# Fitting a nanobody to a helix and strand edge of a GNAT acetyltransferase

An oily helix face lying beside an exposed β-strand edge poses two chemical problems at once. A binder has to cover nonpolar side chains while offering hydrogen bonds to the strand's backbone, all within a rim of charged residues. Here that site belongs to a GNAT family N-acetyltransferase from Burkholderiaceae, and the binder is a nanobody. Every structure is a prediction, and each effect comes from a computed assessment of the modelled interface, not from measurement.

Target sequence: MGADAARPLLARVDAFMTNDRETVATMTAVGRCFVISQDDRDVAAYVLQRQGRECYVLAAAGAVDFDLTAFGLALIEAHAHGLDSVAFQTRRAGLIRKASRLGYRIAGRVANGVVMRKELK

Starting nanobody: QVQLVEYGGGSVQAGGYLRLSCVASGSFSSNTILGWYRQAPGKERELVASINSKRIKLYADSVKGRFTISRDNAKNTVYLQMNSLKPEDTAVYYCAAFDIRKHLYVYWGQGTQVTVSS

Modelled complex:
Amino acid sequence: MGADAARPLLARVDAFMTNDRETVATMTAVGRCFVISQDDRDVAAYVLQRQGRECYVLAAAGAVDFDLTAFGLALIEAHAHGLDSVAFQTRRAGLIRKASRLGYRIAGRVANGVVMRKELK
Amino acid sequence: QVQLVEYGGGSVQAGGYLRLSCVASGSFSSNTILGWYRQAPGKERELVASINSKRIKLYADSVKGRFTISRDNAKNTVYLQMNSLKPEDTAVYYCAAFDIRKHLYVYWGQGTQVTVSS
């Protein structure tokens, strides 16, 4: 049940991932899925996994502007209350810029992109 | 300072419905996100739904299509309409508020019990 509404949105998620072997099915099996709606339309989805003391965004998909990116990341950070950090990987320059404006910094490199991380205090 | 009070919890049979409301005292800004979390016994508190000042909504995939979040800014109230309730929805439901620019400062209500029996 939990991944069925998010699946169509997450089918586009390979554009945000740096690992071509991750699929919608594998991500939804190991993470919790959330859907963002605007004007009664589902416009974005994301998958979260707790990795020790860090909340990791396994995937995010959707045609979102800065307001929706800020909304989604703020909710993820509130959900991660009590953890040390939130992180995700991306190769998308636009997302890197948006997340940087929201307090994320580049914390490392991966094969085709970077790890963005925000420390929670 | 913001205080949040939940109303509308109770016991219903599976397939039933409930409407929760959360009344806030104090000022909200256009940067305030309101939401509903829940915690079942022995489980971590989890996000159920949230809504910002522009009525952009987020739902956990497990409740999408069954639950509807809404807000009435004139009454400083956020609602959760819960339809097609299942025993798995049994939990204490908490209202929460946080500022998008200060999202580490989460204000919580006291919680209201929802019990769904088969």

Numbering runs sequentially along each chain, without an antibody scheme. At the outset, the nanobody's CDR2 runs along the target strand at Val35 and Ser37, while all three CDRs meet the target helix bearing Phe71, Ala74 and Leu75. Each trial changes the running best and is compared with it.

## Trial 1: Ile33Ser

Ile33, in the nanobody's CDR1, rests against target Phe71 and Leu75. With serine there, predicted binding is about the same, and the change is not kept. Ser33 makes no lasting contact, but binder Ile56 reaches target Phe66 and binder Ile100 reaches target Leu75, which may compensate.

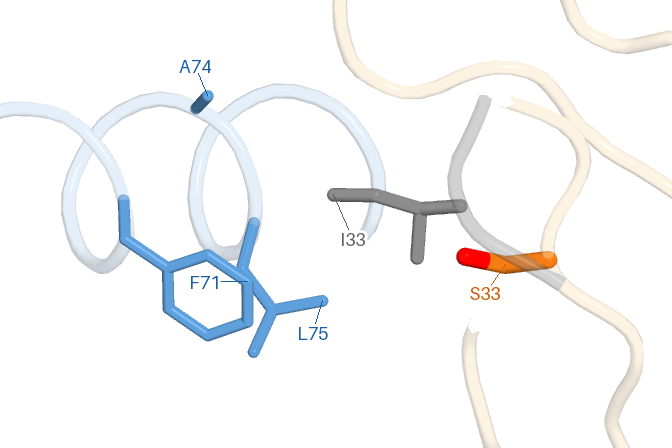
Ile33Ser beside target Phe71, Ala74 and Leu75, with the old side chain gray, the new one orange and target residues blue. Dashes in these pictures mark polar contacts in a single prediction; the text follows the consensus of the predictions, so the two can differ.

## Trial 2: Tyr59His

Tyr59 in CDR2 forms a main-chain hydrogen bond with target Val35. The histidine variant is predicted to bind better and becomes the running best. His59 keeps that bond and adds nothing, while binder Ile100 loses target Ala70, so the contacts do not explain the gain.

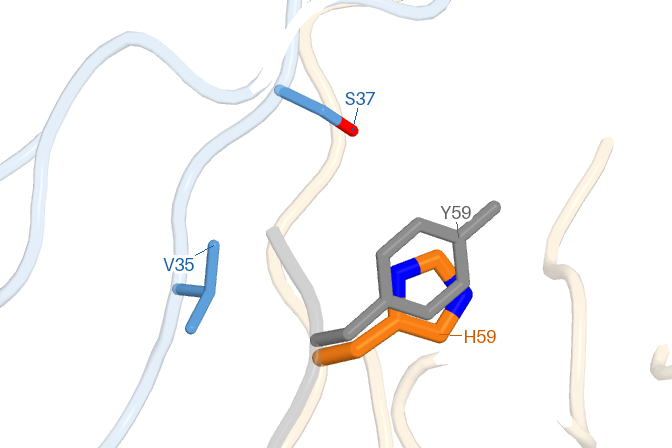
Tyr59His with target Val35 and Ser37.

## Trial 3: Ser50Asn/Leu58Val

In CDR2, Ser50 touches target Leu75, and Leu58 sits among target Phe34, Ile36, Tyr46 and Leu75. The pair is computed to be neutral and is set aside. Asn50 has no regular partner, whereas Val58 retains the leucine's contacts, suggesting that a smaller hydrophobic side chain can still cover this patch.

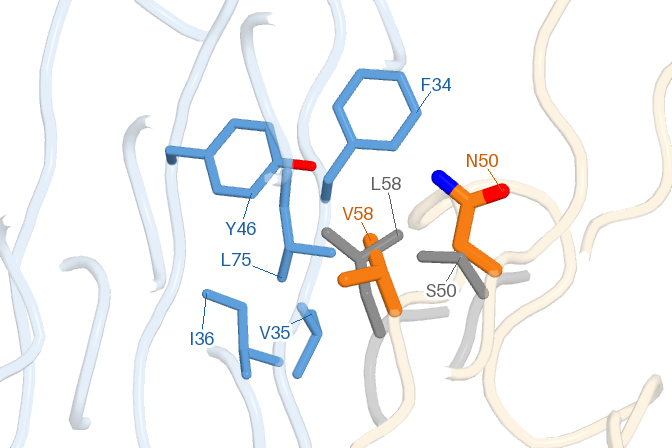
Leu58Val and Ser50Asn with target Phe34, Val35, Ile36, Tyr46 and Leu75.

## Trial 4: Lys57Trp/Ile100Phe

Lys57 in CDR2 pairs its backbone with that of target Ser37, and Ile100 in CDR3 lies against target Ala74. This variant is predicted to bind far worse and is dropped. Trp57 preserves the backbone bond and leans on target Ser37 and Asp39, while Phe100 touches target Ala74 and Ala78. The added contacts do not account for the loss, and either ring could be responsible.

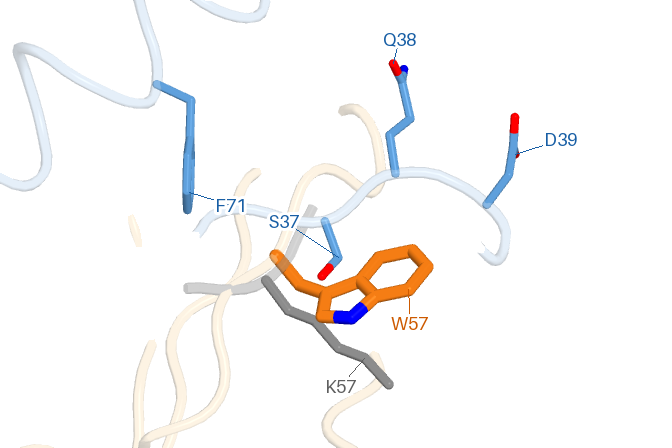
Lys57Trp with target Ser37, Gln38, Asp39 and Phe71.

## Trial 5: Arg55Ser

Arg55 in CDR2 has no persistent contact with the target. Serine leaves predicted binding essentially unchanged, so arginine stays. Ser55 only grazes target Ser37, consistent with a peripheral position in this pose.

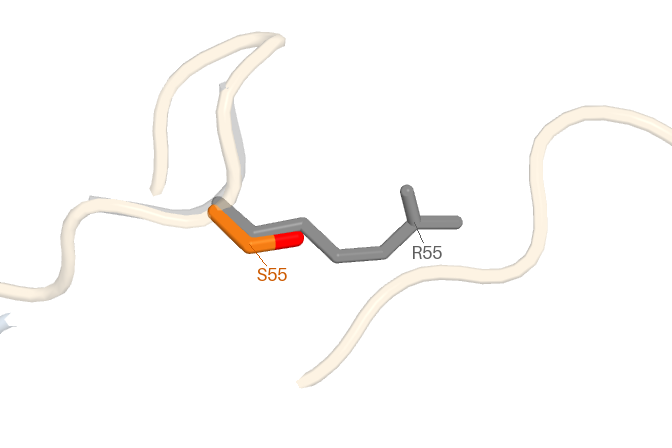
Arg55Ser, with no target residue near enough to draw.

## Trial 6: Val106Leu

Val106 in CDR3 likewise lacks a regular target partner. The change is computed to make little difference and is not retained. Leu106 also stays clear of the target. Nearby, binder His103 gains hydrogen bonds to target Glu77 and Lys118, and binder Tyr105 to the backbone of target Ala78, without a net predicted benefit.

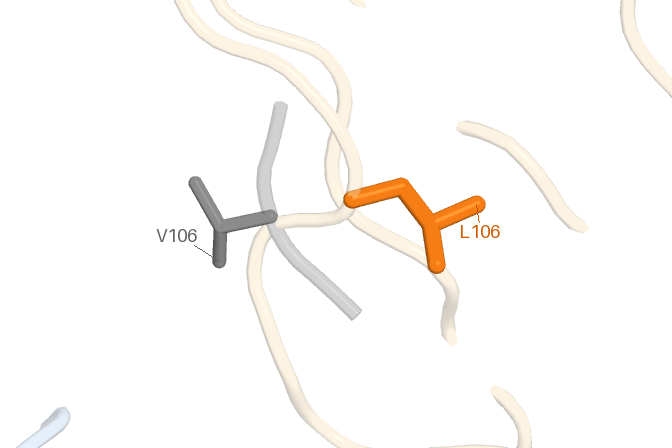
Val106Leu, with the old binder laid onto the new pose and no target residue near enough to draw.

## Trial 7: Ile56Gly

Ile56 in CDR2 presses against target Gln38, Leu68 and Phe71. Removing its side chain is computed to be favorable, and this design, still carrying His59, becomes the running best.

The nanobody shifts, leaving Gly56 in light contact with target Ser37, Gln38, Phe66 and Phe71. Binder Tyr37 now meets target Ala78, binder Ser50 meets target Phe71, and binder Asn52 meets target Phe66. Salt bridges from framework Glu44 and Glu46 to target Arg50 and Arg32, respectively, disappear. Glycine probably supplies the room or backbone freedom for CDR2 to settle into a better fit.

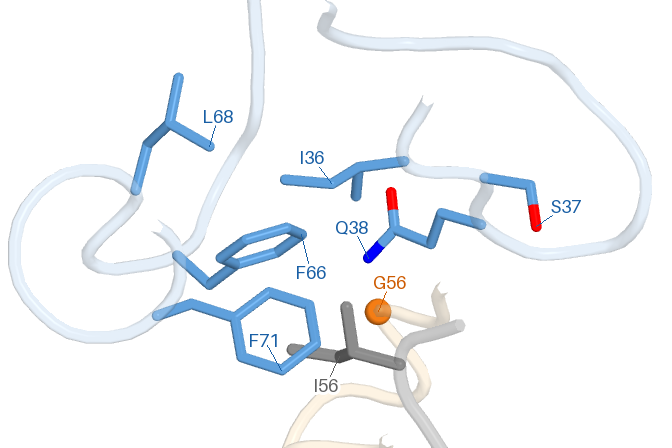
Ile56Gly with target Ile36, Ser37, Gln38, Phe66, Leu68 and Phe71.

## Trial 8: Lys57Asp

Binder Lys57 still holds target Ser37 through its main chain. With aspartate, the design is predicted to bind far worse and is discarded. The model cannot place this variant reliably, so any explanation is tentative. A carboxylate may be repelled by target Asp39, and aspartate is also poorly suited to the extended backbone that strand pairing needs.

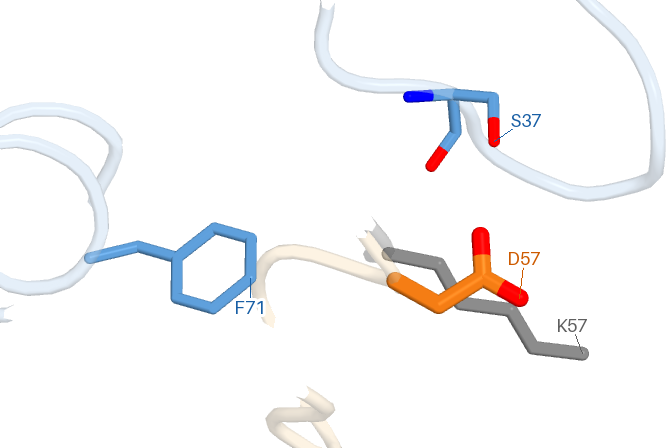
Lys57Asp laid onto the earlier design's pose, with target Ser37 and Phe71.

## Trial 9: Leu58Glu

Binder Leu58 now nestles among target Phe34, Val35, Ile36, Tyr46 and Leu75. Glutamate is computed to be strongly unfavorable, and leucine stays. No trustworthy complex emerges, plausibly because a charge would have to shed its water to enter this largely nonpolar patch.

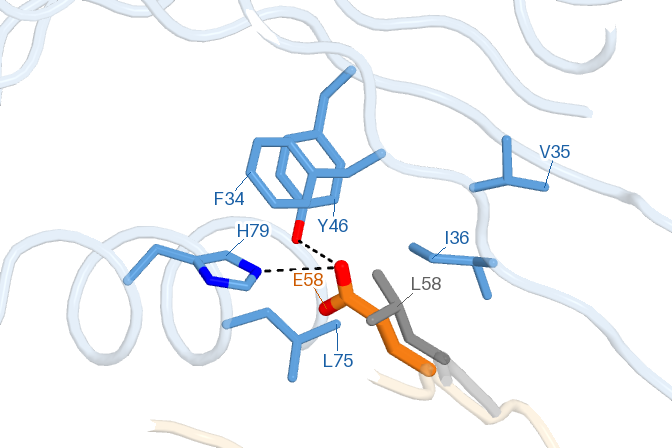
Leu58Glu with target Phe34, Val35, Ile36, Tyr46, Leu75 and His79.

## Trial 10: Ile100Trp

In the current pose, Ile100 of CDR3 touches target Ala70. The tryptophan variant is predicted to bind much worse and is not kept. Its ring spreads over target Ala70, Leu73, Ala74, Glu77 and Leu102, but binder Ile33, Tyr37 and Leu47 lose their respective contacts with target Ala74, Ala78 and Leu75. The bulky ring may prop the nanobody away from the helix, which could also apply to Phe100 in trial 4.

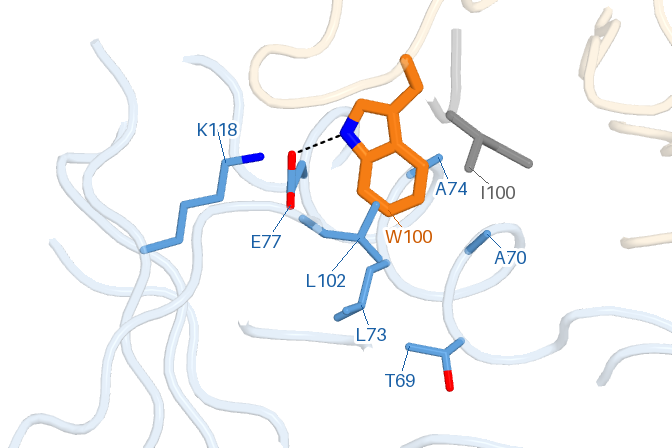
Ile100Trp with target Thr69, Ala70, Leu73, Ala74, Glu77, Leu102 and Lys118.

## Trial 11: Leu58Asn

This change again replaces the binder leucine lying between target Phe34, Ile36 and Leu75. Asparagine is computed to be highly unfavorable, leaving the running best in place. The docking becomes uncertain, as with glutamate. Since asparagine is neutral and near leucine in size, loss of nonpolar surface is the likelier common cause.

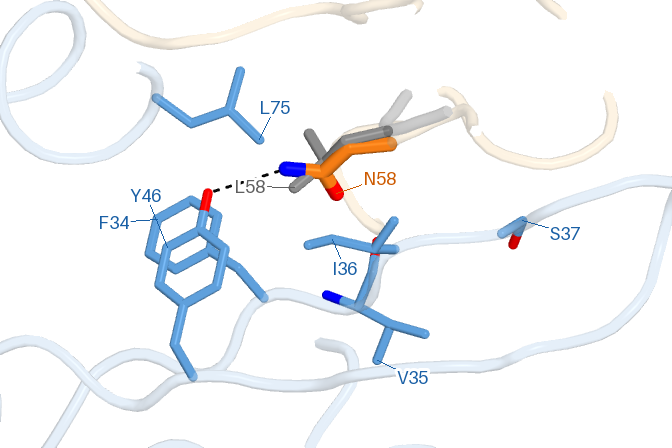
Leu58Asn with target Phe34, Val35, Ile36, Ser37, Tyr46 and Leu75.

## Trial 12: Gly56Ser/Phe98Leu

Binder Gly56 skims target Ser37, Gln38, Phe66 and Phe71, while Phe98 in CDR3 covers target Ala74 and Ala78. Together the changes are predicted to make binding far worse, and neither is kept. The model finds no dependable arrangement. Serine might crowd CDR2, or leucine might cover the helix less well, but the two cannot be separated.

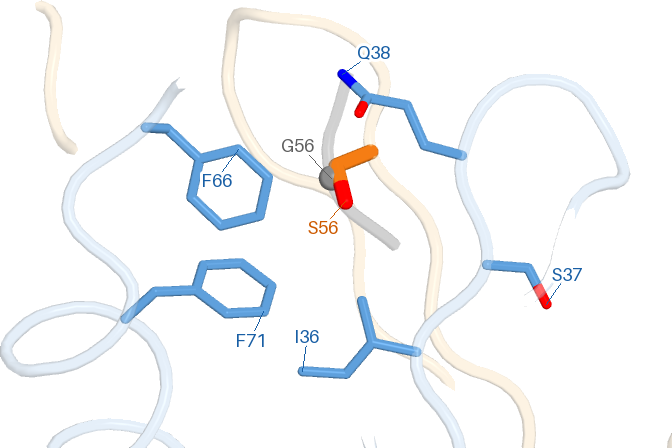
Gly56Ser with target Ile36, Ser37, Gln38, Phe66 and Phe71.

## Trial 13: Ser50Thr/Phe98His

Binder Ser50 contacts target Phe71 and Leu75, and binder Phe98 lies over target Ala74 and Ala78. The combination is computed to be unfavorable and is dropped. Thr50 keeps the serine's partners, His98 retains only Ala74, and framework Leu47 trades target Leu75 for His79. A more polar ring may suit the alanines poorly, though threonine could share the blame.

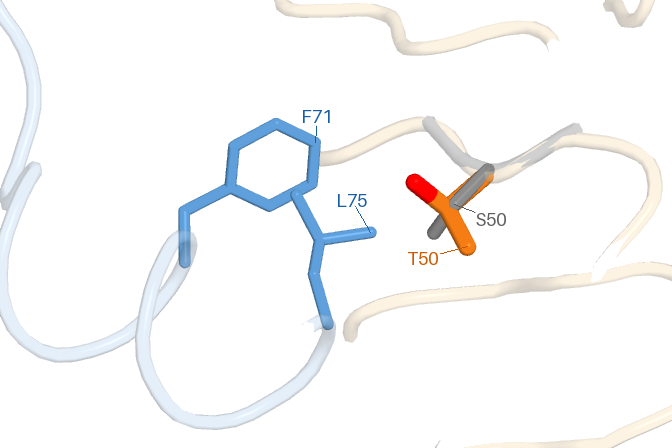
Ser50Thr with target Phe71 and Leu75.

## Trial 14: Gly56Glu

Binder Gly56 sits just off target Gln38, Phe66 and Phe71. With glutamate, the nanobody is predicted to bind far worse, so glycine remains. Glu56 hydrogen-bonds to target Gln38, but the pose moves. The starting design's salt bridges return, from binder Glu44 to target Arg50 and binder Lys54 to target Asp67, while binder Tyr37 leaves target Ala78. A side chain here seems to undo the fit that glycine allows, in keeping with the isoleucine and serine results.

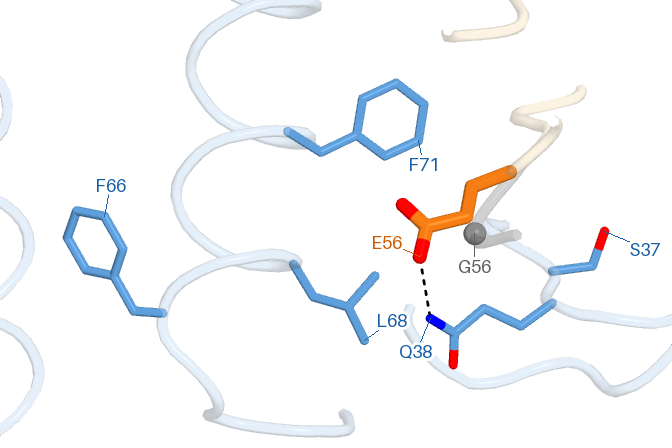
Gly56Glu with target Ser37, Gln38, Phe66, Leu68 and Phe71.

## Trial 15: Lys57Asp/Ile100Leu

Binder Lys57 pairs with the backbone of target Ser37, and binder Ile100 touches target Ala70. The double change is computed to be very unfavorable and is discarded. No reliable placement is found. Lys57Asp does this on its own, so the trial says little about leucine at 100.

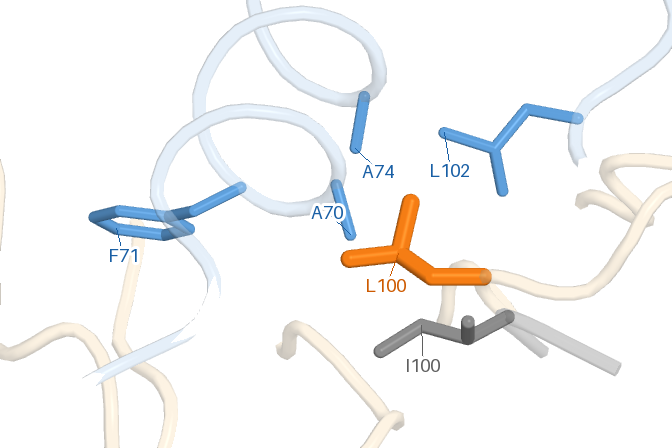
Ile100Leu laid onto the earlier design's pose, with target Ala70, Phe71, Ala74 and Leu102.

## Trial 16: Leu58Tyr/His59Tyr

Binder Leu58 occupies the patch formed by target Phe34, Val35, Ile36, Tyr46 and Leu75, while His59 has no consistent contact in this pose. The variant is predicted to bind better and takes over as the running best.

Tyr58 lies against target Phe34, Leu75 and His79 and hydrogen-bonds to His79. Tyr59, the starting residue restored, has no regular partner. Framework Leu47 moves from target Leu75 to Ala78. Tyr58 plausibly combines nonpolar cover with a polar tip at the patch's edge, although this paired change cannot assign it the credit.

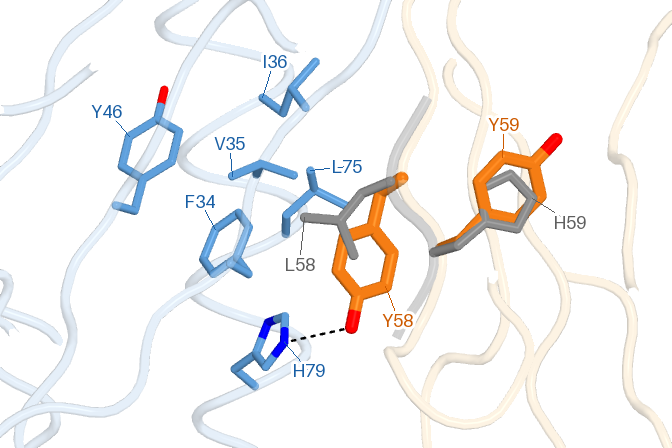
Leu58Tyr and His59Tyr with target Phe34, Val35, Ile36, Tyr46, Leu75 and His79.

## Trial 17: Lys54Met/His103Gln

Lys54 in CDR2 touches target Phe66 and makes a backbone hydrogen bond to target Gln38. His103 in CDR3 rests on target Leu102 and Gly103, with a backbone hydrogen bond to target Lys118. The changed design is predicted to bind worse and is not kept.

Met54 preserves the lysine's contacts. Gln103 keeps target Leu102 and bonds to the backbone of target Arg101, but loses Gly103 and Lys118, and binder Leu104 leaves target Leu73 and Ala74. This hints at a loosened CDR3, though the lost charge at 54 may also matter.

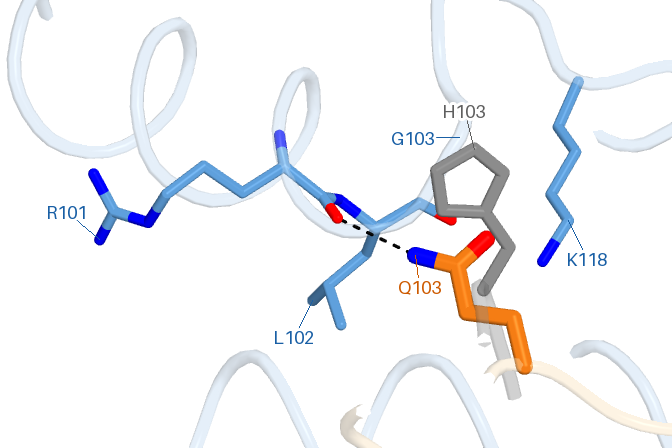
His103Gln with target Arg101, Leu102, Gly103 and Lys118.

## What the target wants from a binder

The best design overall comes from trial 16 and differs from the start by Ile56Gly/Leu58Tyr. It is predicted to bind far better than the starting nanobody, with a confidently modelled interface.

Final nanobody: QVQLVEYGGGSVQAGGYLRLSCVASGSFSSNTILGWYRQAPGKERELVASINSKRGKYYADSVKGRFTISRDNAKNTVYLQMNSLKPEDTAVYYCAAFDIRKHLYVYWGQGTQVTVSS

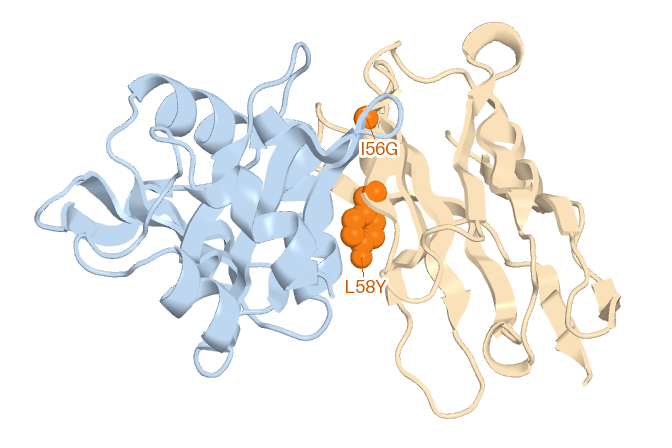
The final complex, with the target pale blue, the binder pale orange and side chains that differ from the start as orange spheres.

The predictions favor a CDR2 that fits closely between strand and helix. That means glycine at binder position 56, lysine at 57 with its backbone paired to target Ser37, and substantial nonpolar surface at 58. Leucine serves there, as does valine in the earlier pose, and the best design uses a tyrosine that also reaches target His79.

Along the target helix, the predictions favor retaining binder Phe98 over Ala74 and the moderately sized Ile100 against Ala70. Binder His103 and Leu104 extend this cover to target Leu102, although the support for Phe98 and His103 comes from paired changes.

The changes computed to be worth avoiding are a side chain at binder position 56, aspartate at 57, glutamate or asparagine at 58, and tryptophan at 100. In these models, an added hydrogen bond or a broader local contact counts for little when it disturbs how the rest of the nanobody sits.